# Shaping a minibinder for an Aquabacterium DUF4936 protein

The target is a DUF4936 family protein from Aquabacterium.

Target sequence: MRSLYVYYKVEPAQADALREAVYRWHQGLRNDMPGLVAALHQRADTAVPGPLTWMETYHFNGHPSAQAWAAFEQLLEAQAAGLPPGILGPRHVERFDRLHAARNHD

Starting binder, 72 residues: GSAEEMSPEERARAEAKVERWARLLFEKRKSGSLTTAQAAIISDILRGDPKLYEVAKERYPEMFEIFEEALQ

All structures and outcomes here come from computation, and none has been measured in an experiment.

## Along the binder's first two helices

Is there a binding penalty from T36M and D44I? Both sit in the binder's second helix, where Thr36 grazes target Ala71, and Asp44 rests on target Pro64 while hydrogen bonding to Ser65's backbone and side chain.

Yes, a large one is predicted, and the binder has no reliable placement. Isoleucine's side chain cannot form those hydrogen bonds, a plausible cause, though T36M may contribute.

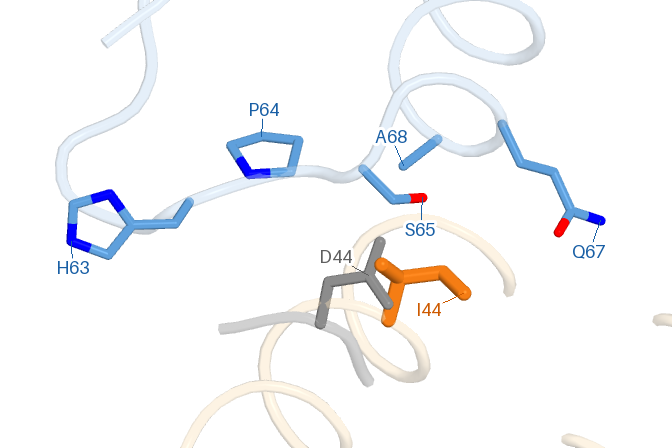
D44I beside target Pro64 and Ser65, with the old side chain gray, the new one orange and target residues blue. Each close-up shows one of several predicted models, with close polar atoms joined by dashes; the discussion ignores those that don't recur across predictions.

In the first helix, Trp21 touches target Pro34, and Leu24 touches target Asp32 and Pro34. In the second, Ala40 meets target Ala68. Does a variant with W21V, L24R and A40Q at least match the start?

No, it is predicted to fall far short. Val21 still touches Pro34, Arg24 forms a salt bridge with Asp32, and Gln40 hydrogen bonds to target Gln67. But position 24 leaves Pro34, and binder Ile41 leaves target Pro64. The added polar contacts may not repay the lost packing.

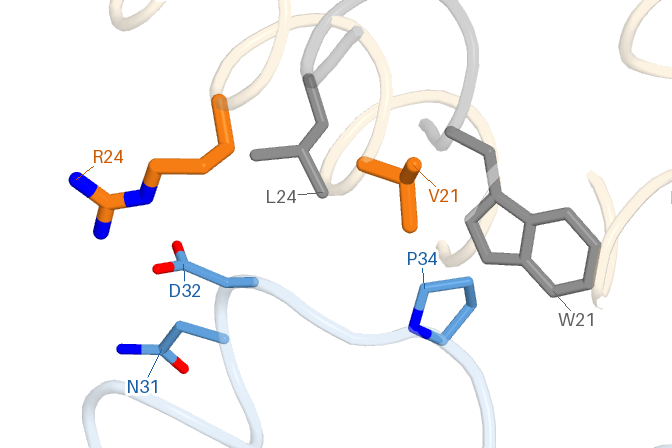
L24R and W21V near target Asp32 and Pro34.

Do L24A, K28M and I41M make binding tighter, looser or the same? Leu24 lies against target Asp32 and Pro34, Lys28 forms a salt bridge with Asp32, and Ile41 nestles among target Phe60, Pro64 and Ala68.

Much looser, by prediction, with no dependable bound structure. Trimming leucine, removing a charge and swapping in flexible methionine could each be responsible.

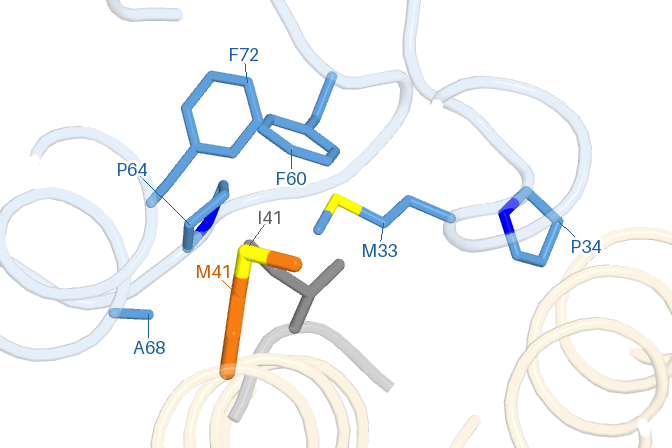
I41M among target Phe60, Pro64 and Ala68.

Do L24V, A37W and D44H cost anything? Leu24 covers target Asp32 and Pro34, Ala37 fits against target Ala71 and Leu75, and Asp44 bonds to target Ser65.

Yes, the computed cost is heavy, and the binder's position becomes uncertain. Tryptophan may be too bulky for alanine's place, although the other mutations also alter contact residues.

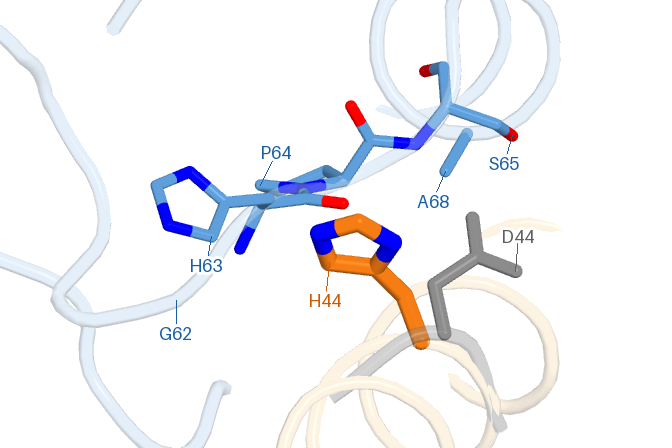
D44H near target Pro64 and Ser65, with the variant overlaid on the earlier design's pose.

Can T36W, D44Q and I45T keep up with the start? Thr36 brushes target Ala71, Asp44 holds target Pro64 and Ser65, and Ile45 just reaches target Pro34, Asn61 and Gly62.

No, modelled binding is far weaker. Trp36 lies against target Gln67 and Ala71, Gln44 keeps the Ser65 bonds, and Thr45 skims Pro34. However, binder Ala37, Ala40 and Ile41 lose target Leu75, Ala68 and Pro64, respectively. The second helix seems to sit less snugly despite its hydrogen bonds.

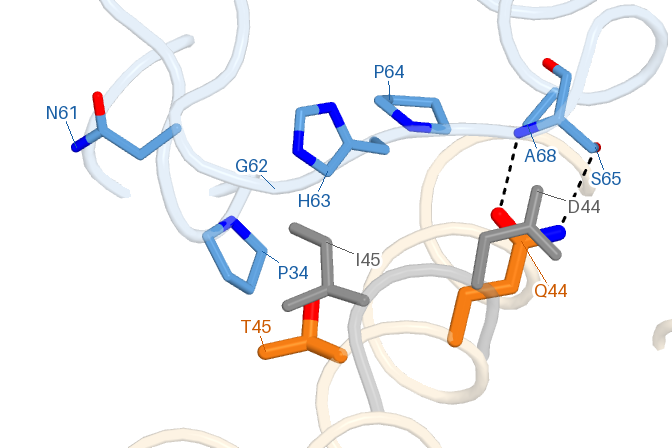
D44Q and I45T near target Pro34, Pro64 and Ser65.

What is the verdict on K28R with A37I? Lys28 pairs with target Asp32, while Ala37's methyl group meets target Ala71 and Leu75.

Far looser binding is predicted, and no convincing complex emerges. Arginine preserves the positive charge, so crowding by isoleucine is the likelier suspect, though neither mutation is tested alone.

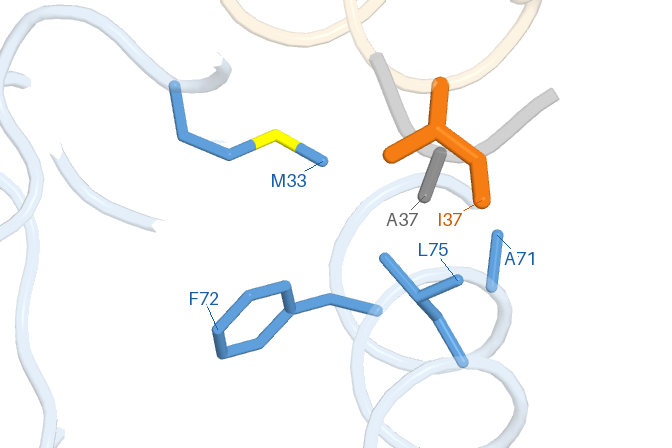
A37I facing target Met33, Ala71, Phe72 and Leu75.

Binder Gln38 touches target Asp32 and Met33 and hydrogen bonds to Asp32's backbone. Farther along the second helix, Asp44 bonds to target Ser65. Is there a price for Q38K with D44L?

Yes, a steep predicted one, with the binding arrangement unresolved. Leucine's side chain cannot hydrogen bond, and lysine brings a charge that is costly to bury, so both polar attachments may suffer.

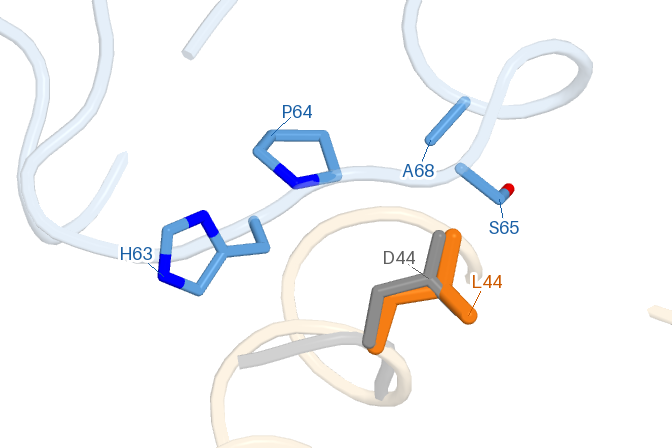
D44L near target Pro64 and Ser65, with the variant superimposed on the earlier design's pose.

## Around target Ala68 and Asp32

A variant needs to be at least as good as the start. Do E27T and A40Y clear that bar? Glu27, in the first helix, has no lasting target contact, and Ala40 touches only target Ala68.

Yes, they are predicted to surpass it, and both carry forward. Thr27 stays off the target, while Tyr40 spans target Gln67 and Ala68. Binder Thr36 now settles against target Ala71, and binder Ala37 gains target Met33 and Phe72. The broad ring may help seat the helix, though E27T could act indirectly.

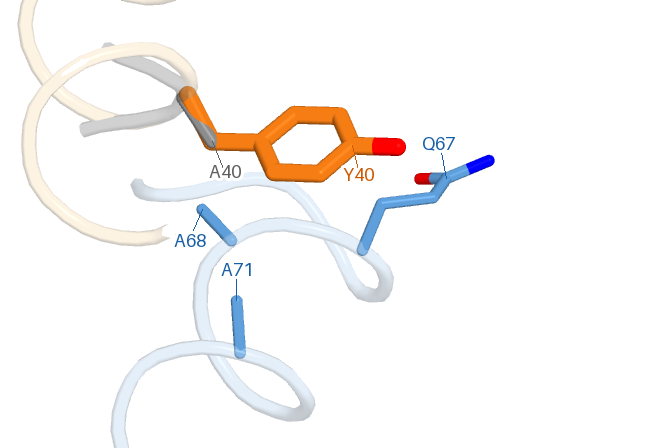
A40Y beside target Gln67, Ala68 and Ala71.

On this new background, do W21Y and Q38T tighten binding, loosen it or leave it alone? Trp21 leans on target Pro34, and Gln38 touches target Asp32 and Met33, bonding to Asp32's backbone.

They tighten it in the prediction, and both are kept. Tyr21 still meets Pro34, a favorable pairing of aromatic ring and proline. Thr38 retains the backbone bond and the Met33 contact. Smaller side chains may do similar work with an easier fit, but no new contact explains the gain.

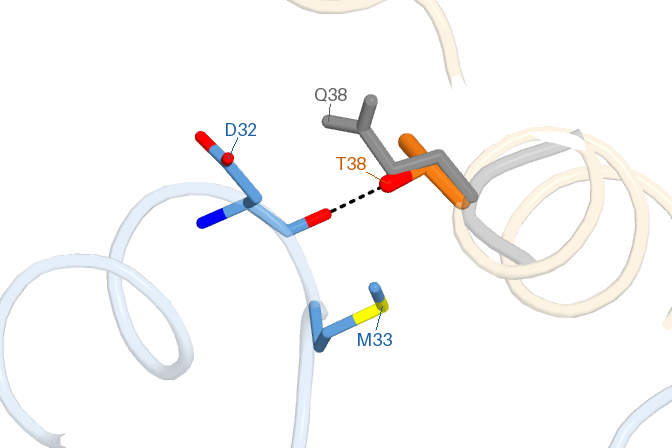
Q38T next to target Asp32 and Met33.

Any penalty from L24Y with Y40F? Leu24 sits against target Asp32 and Pro34, and Tyr40 against target Gln67 and Ala68.

Yes, a large computed one. Tyr24 hydrogen bonds to Asp32 but gives up Pro34, while Phe40 keeps its neighbors and adds target Ala71. Binder Ala37 and Thr38 both lose target Met33. A ring at 24 may displace nearby packing, although the missing hydroxyl at 40 could also matter.

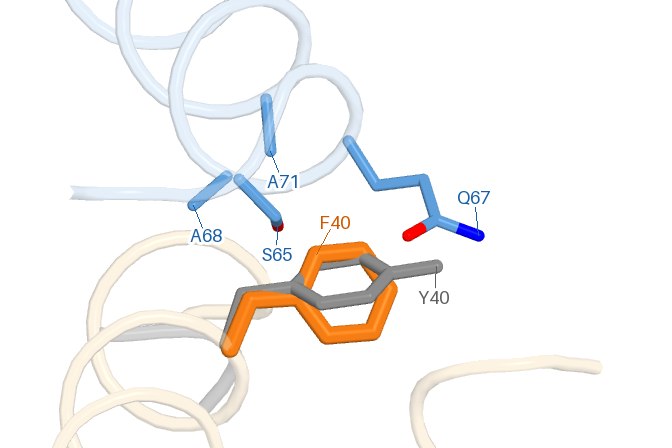
Y40F against target Gln67, Ala68 and Ala71.

Do L24I, S33T and F67I measure up to the best design so far? Leu24 contacts target Asp32 and Pro34. The binder's Ser33, in a loop, and Phe67, in its fourth helix, make no consistent target contact.

Yes, they beat it in modelled binding, and all three stay. Ile24 keeps both partners, binder Arg20 gains Pro34, and binder Ala37 reaches target Leu75, though binder Thr38 loses target Met33. Isoleucine's different branching may refine the fit, or the other mutations may adjust the fold.

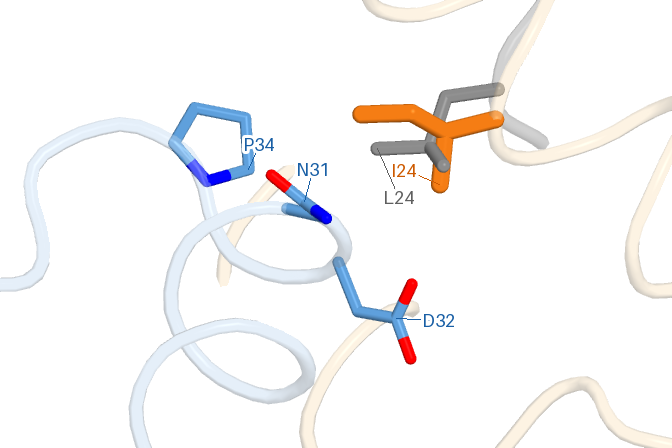
L24I beside target Asp32 and Pro34.

## Target Pro34 and the neighboring nonpolar patch

Tighter, looser or unchanged with R20T, Y21F and I41F? Arg20 and Tyr21 both touch target Pro34, and Ile41 sits among target Phe60, Pro64 and Ala68.

Much looser is the prediction. Thr20 lets go of the target, Phe21 keeps Pro34, and Phe41 adds target Phe72. Meanwhile, binder Ala37 loses Phe72, and binder Ile24 and Asp44 lose packing against target Asp32 and Ser65, respectively. The larger ring at 41 may gain its contact at its neighbors' expense.

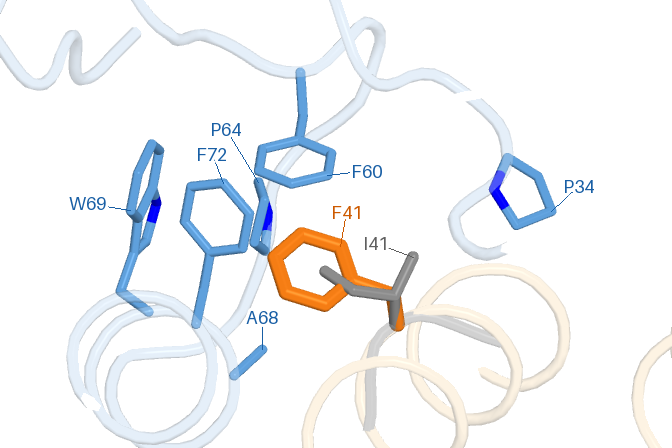
I41F among target Phe60, Pro64, Ala68 and Phe72.

Does binding suffer from R20T with T35F? Arg20 rests on target Pro34, and Thr35, in the loop before the second helix, on target Leu75.

Yes, it is predicted to weaken. Phe35 keeps Leu75, but Thr20 loses Pro34. Binder Thr38 regains target Met33 as binder Thr36 loses target Ala71. Threonine probably lacks the reach needed at 20, and the added ring finds no new partner to compensate.

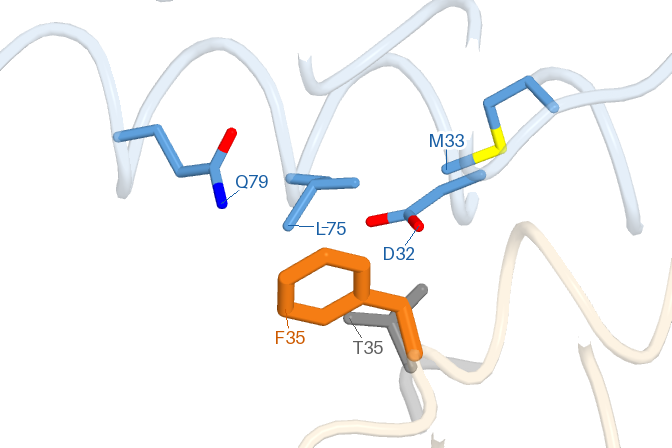
T35F near target Met33, Leu75 and Gln79.

Binder Ala37 is now surrounded by target Met33, Ala71, Phe72 and Leu75. One helical turn away, Ile41 meets target Phe60, Pro64 and Ala68. Can A37I with I41M equal the best design so far?

No, it falls far below in predicted binding, without a trustworthy placement. Both replacements are hydrophobic, which suggests that this nonpolar patch is selective about shape.

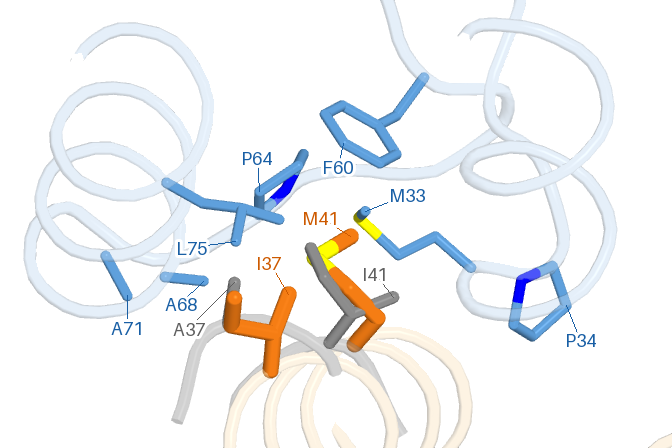
A37I and I41M facing target Met33, Phe60, Ala68 and Leu75.

Which way does binding go with I41M and D44Y, if it moves at all? Ile41 occupies the patch by target Phe60, and Asp44 touches and hydrogen bonds to target Ser65.

It is computed to be far looser, with no clear bound position. Tyrosine is probably too long to reproduce aspartate's bonds, and methionine may fill the patch less firmly than isoleucine.

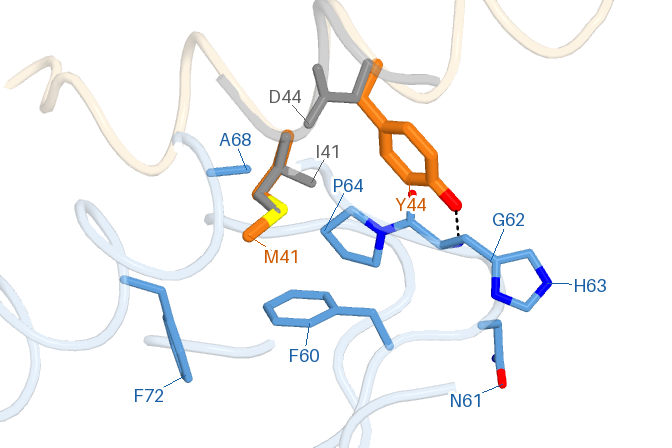
I41M and D44Y near target Phe60, Pro64 and Ala68.

Is there a cost to R20K with I42H? Arg20 and Ile42 contact target Pro34 from different helices.

Yes, expected binding is weaker. His42 still meets Pro34, but Lys20 has no stable partner. Binder Ile24 loses target Asp32 and Pro34, and binder Thr38 loses its bond to Asp32's backbone. Lysine's shorter reach or histidine's polarity may unsettle this corner.

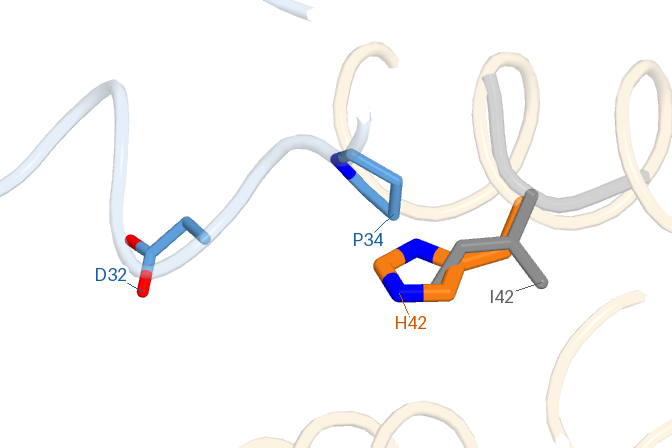
I42H beside target Asp32 and Pro34.

## Facing target Gln67 and Asp32

Do Y21F and Y40E hold the standard of the best design so far? Tyr21 lies on target Pro34, and Tyr40 across target Gln67 and Ala68.

No, they miss it by a wide predicted margin, leaving the complex poorly defined. Y21F removes only a hydroxyl, whereas Y40E trades a broad ring for a negative charge. The latter looks more disruptive, but their effects cannot be separated.

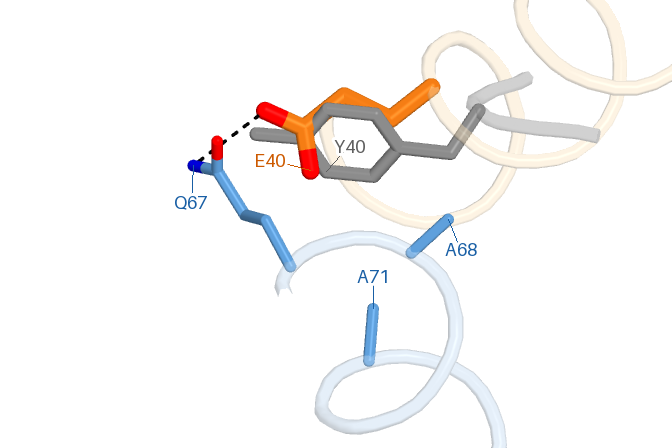
Y40E near target Gln67, Ala68 and Ala71.

Stronger, weaker or the same with T33G, T38D and Y40I? Binder Thr33 has no regular target partner, Thr38 bonds to the backbone of target Asp32, and Tyr40 covers target Gln67 and Ala68.

Much weaker, as modelled, and the binder cannot be placed with confidence. Asp38 may repel Asp32, glycine may loosen the loop, and isoleucine offers less surface than tyrosine.

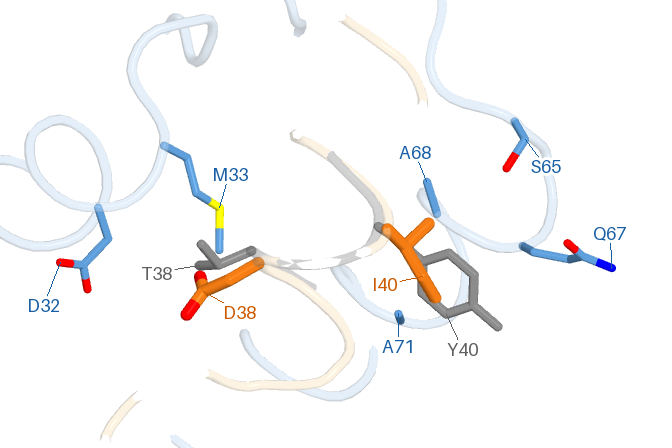
Y40I and T38D with target Asp32, Met33, Gln67 and Ala68.

Do R20S and K28Y carry a penalty? Arg20 touches target Pro34, and Lys28 makes the salt bridge to target Asp32.

Yes, a large one is predicted. Ser20 loses Pro34. Tyr28 touches and hydrogen bonds to Asp32, but binder Thr38 loses its bond to that residue's backbone. A neutral hydrogen bond may be a poor substitute for the charge pair, with the loss at 20 possibly adding to the cost.

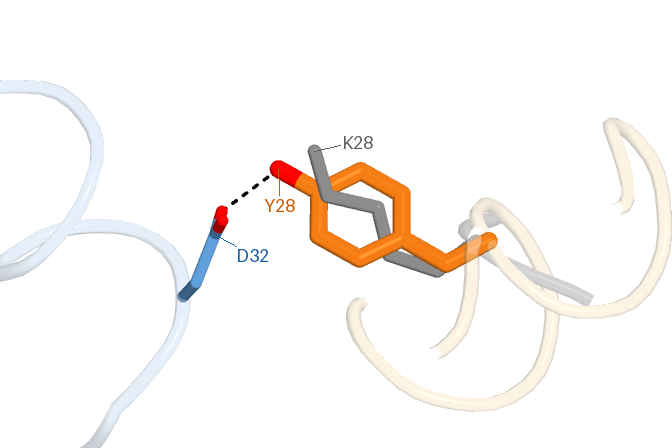
K28Y beside target Asp32.

## The whole interface

The best design overall carries W21Y, L24I, E27T, S33T, Q38T, A40Y and F67I. It is predicted to bind far better than the start, with a confidently modelled interface.

Final sequence: GSAEEMSPEERARAEAKVERYARILFTKRKSGTLTTATAYIISDILRGDPKLYEVAKERYPEMFEIIEEALQ

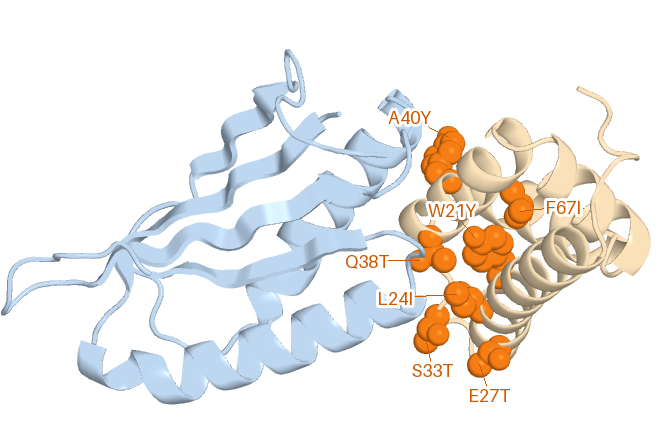
The final complex, with the target pale blue, the binder pale orange and side chains that differ from the start as orange spheres.

What does this target want from a binder? Mutations were always tested in groups, so preferences at single positions are inferences. Along the binder's second helix, the predictions favor a tiny alanine at 37 against target Met33, Ala71, Phe72 and Leu75, a branched isoleucine at 41 against target Phe60, Pro64 and Ala68, and a broad tyrosine at 40 over target Gln67 and Ala68. Binder Thr35 and Thr36 extend that packing.

Around target Pro34, they favor a long arginine at binder position 20, an aromatic tyrosine at 21, and nonpolar isoleucines at 24, 42 and 45. The favored polar partners are a positive Lys28 for target Asp32, a small neutral Thr38 for that residue's backbone, and a short hydrogen bond acceptor, Asp44, for target Ser65.

The predictions argue against enlarging position 37, reshaping 41, putting a charge at 38 or an acid at 40, shortening Arg20, or replacing Lys28 or Asp44. They also warn against adding a hydrogen bond or a bigger ring when it costs the close packing nearby.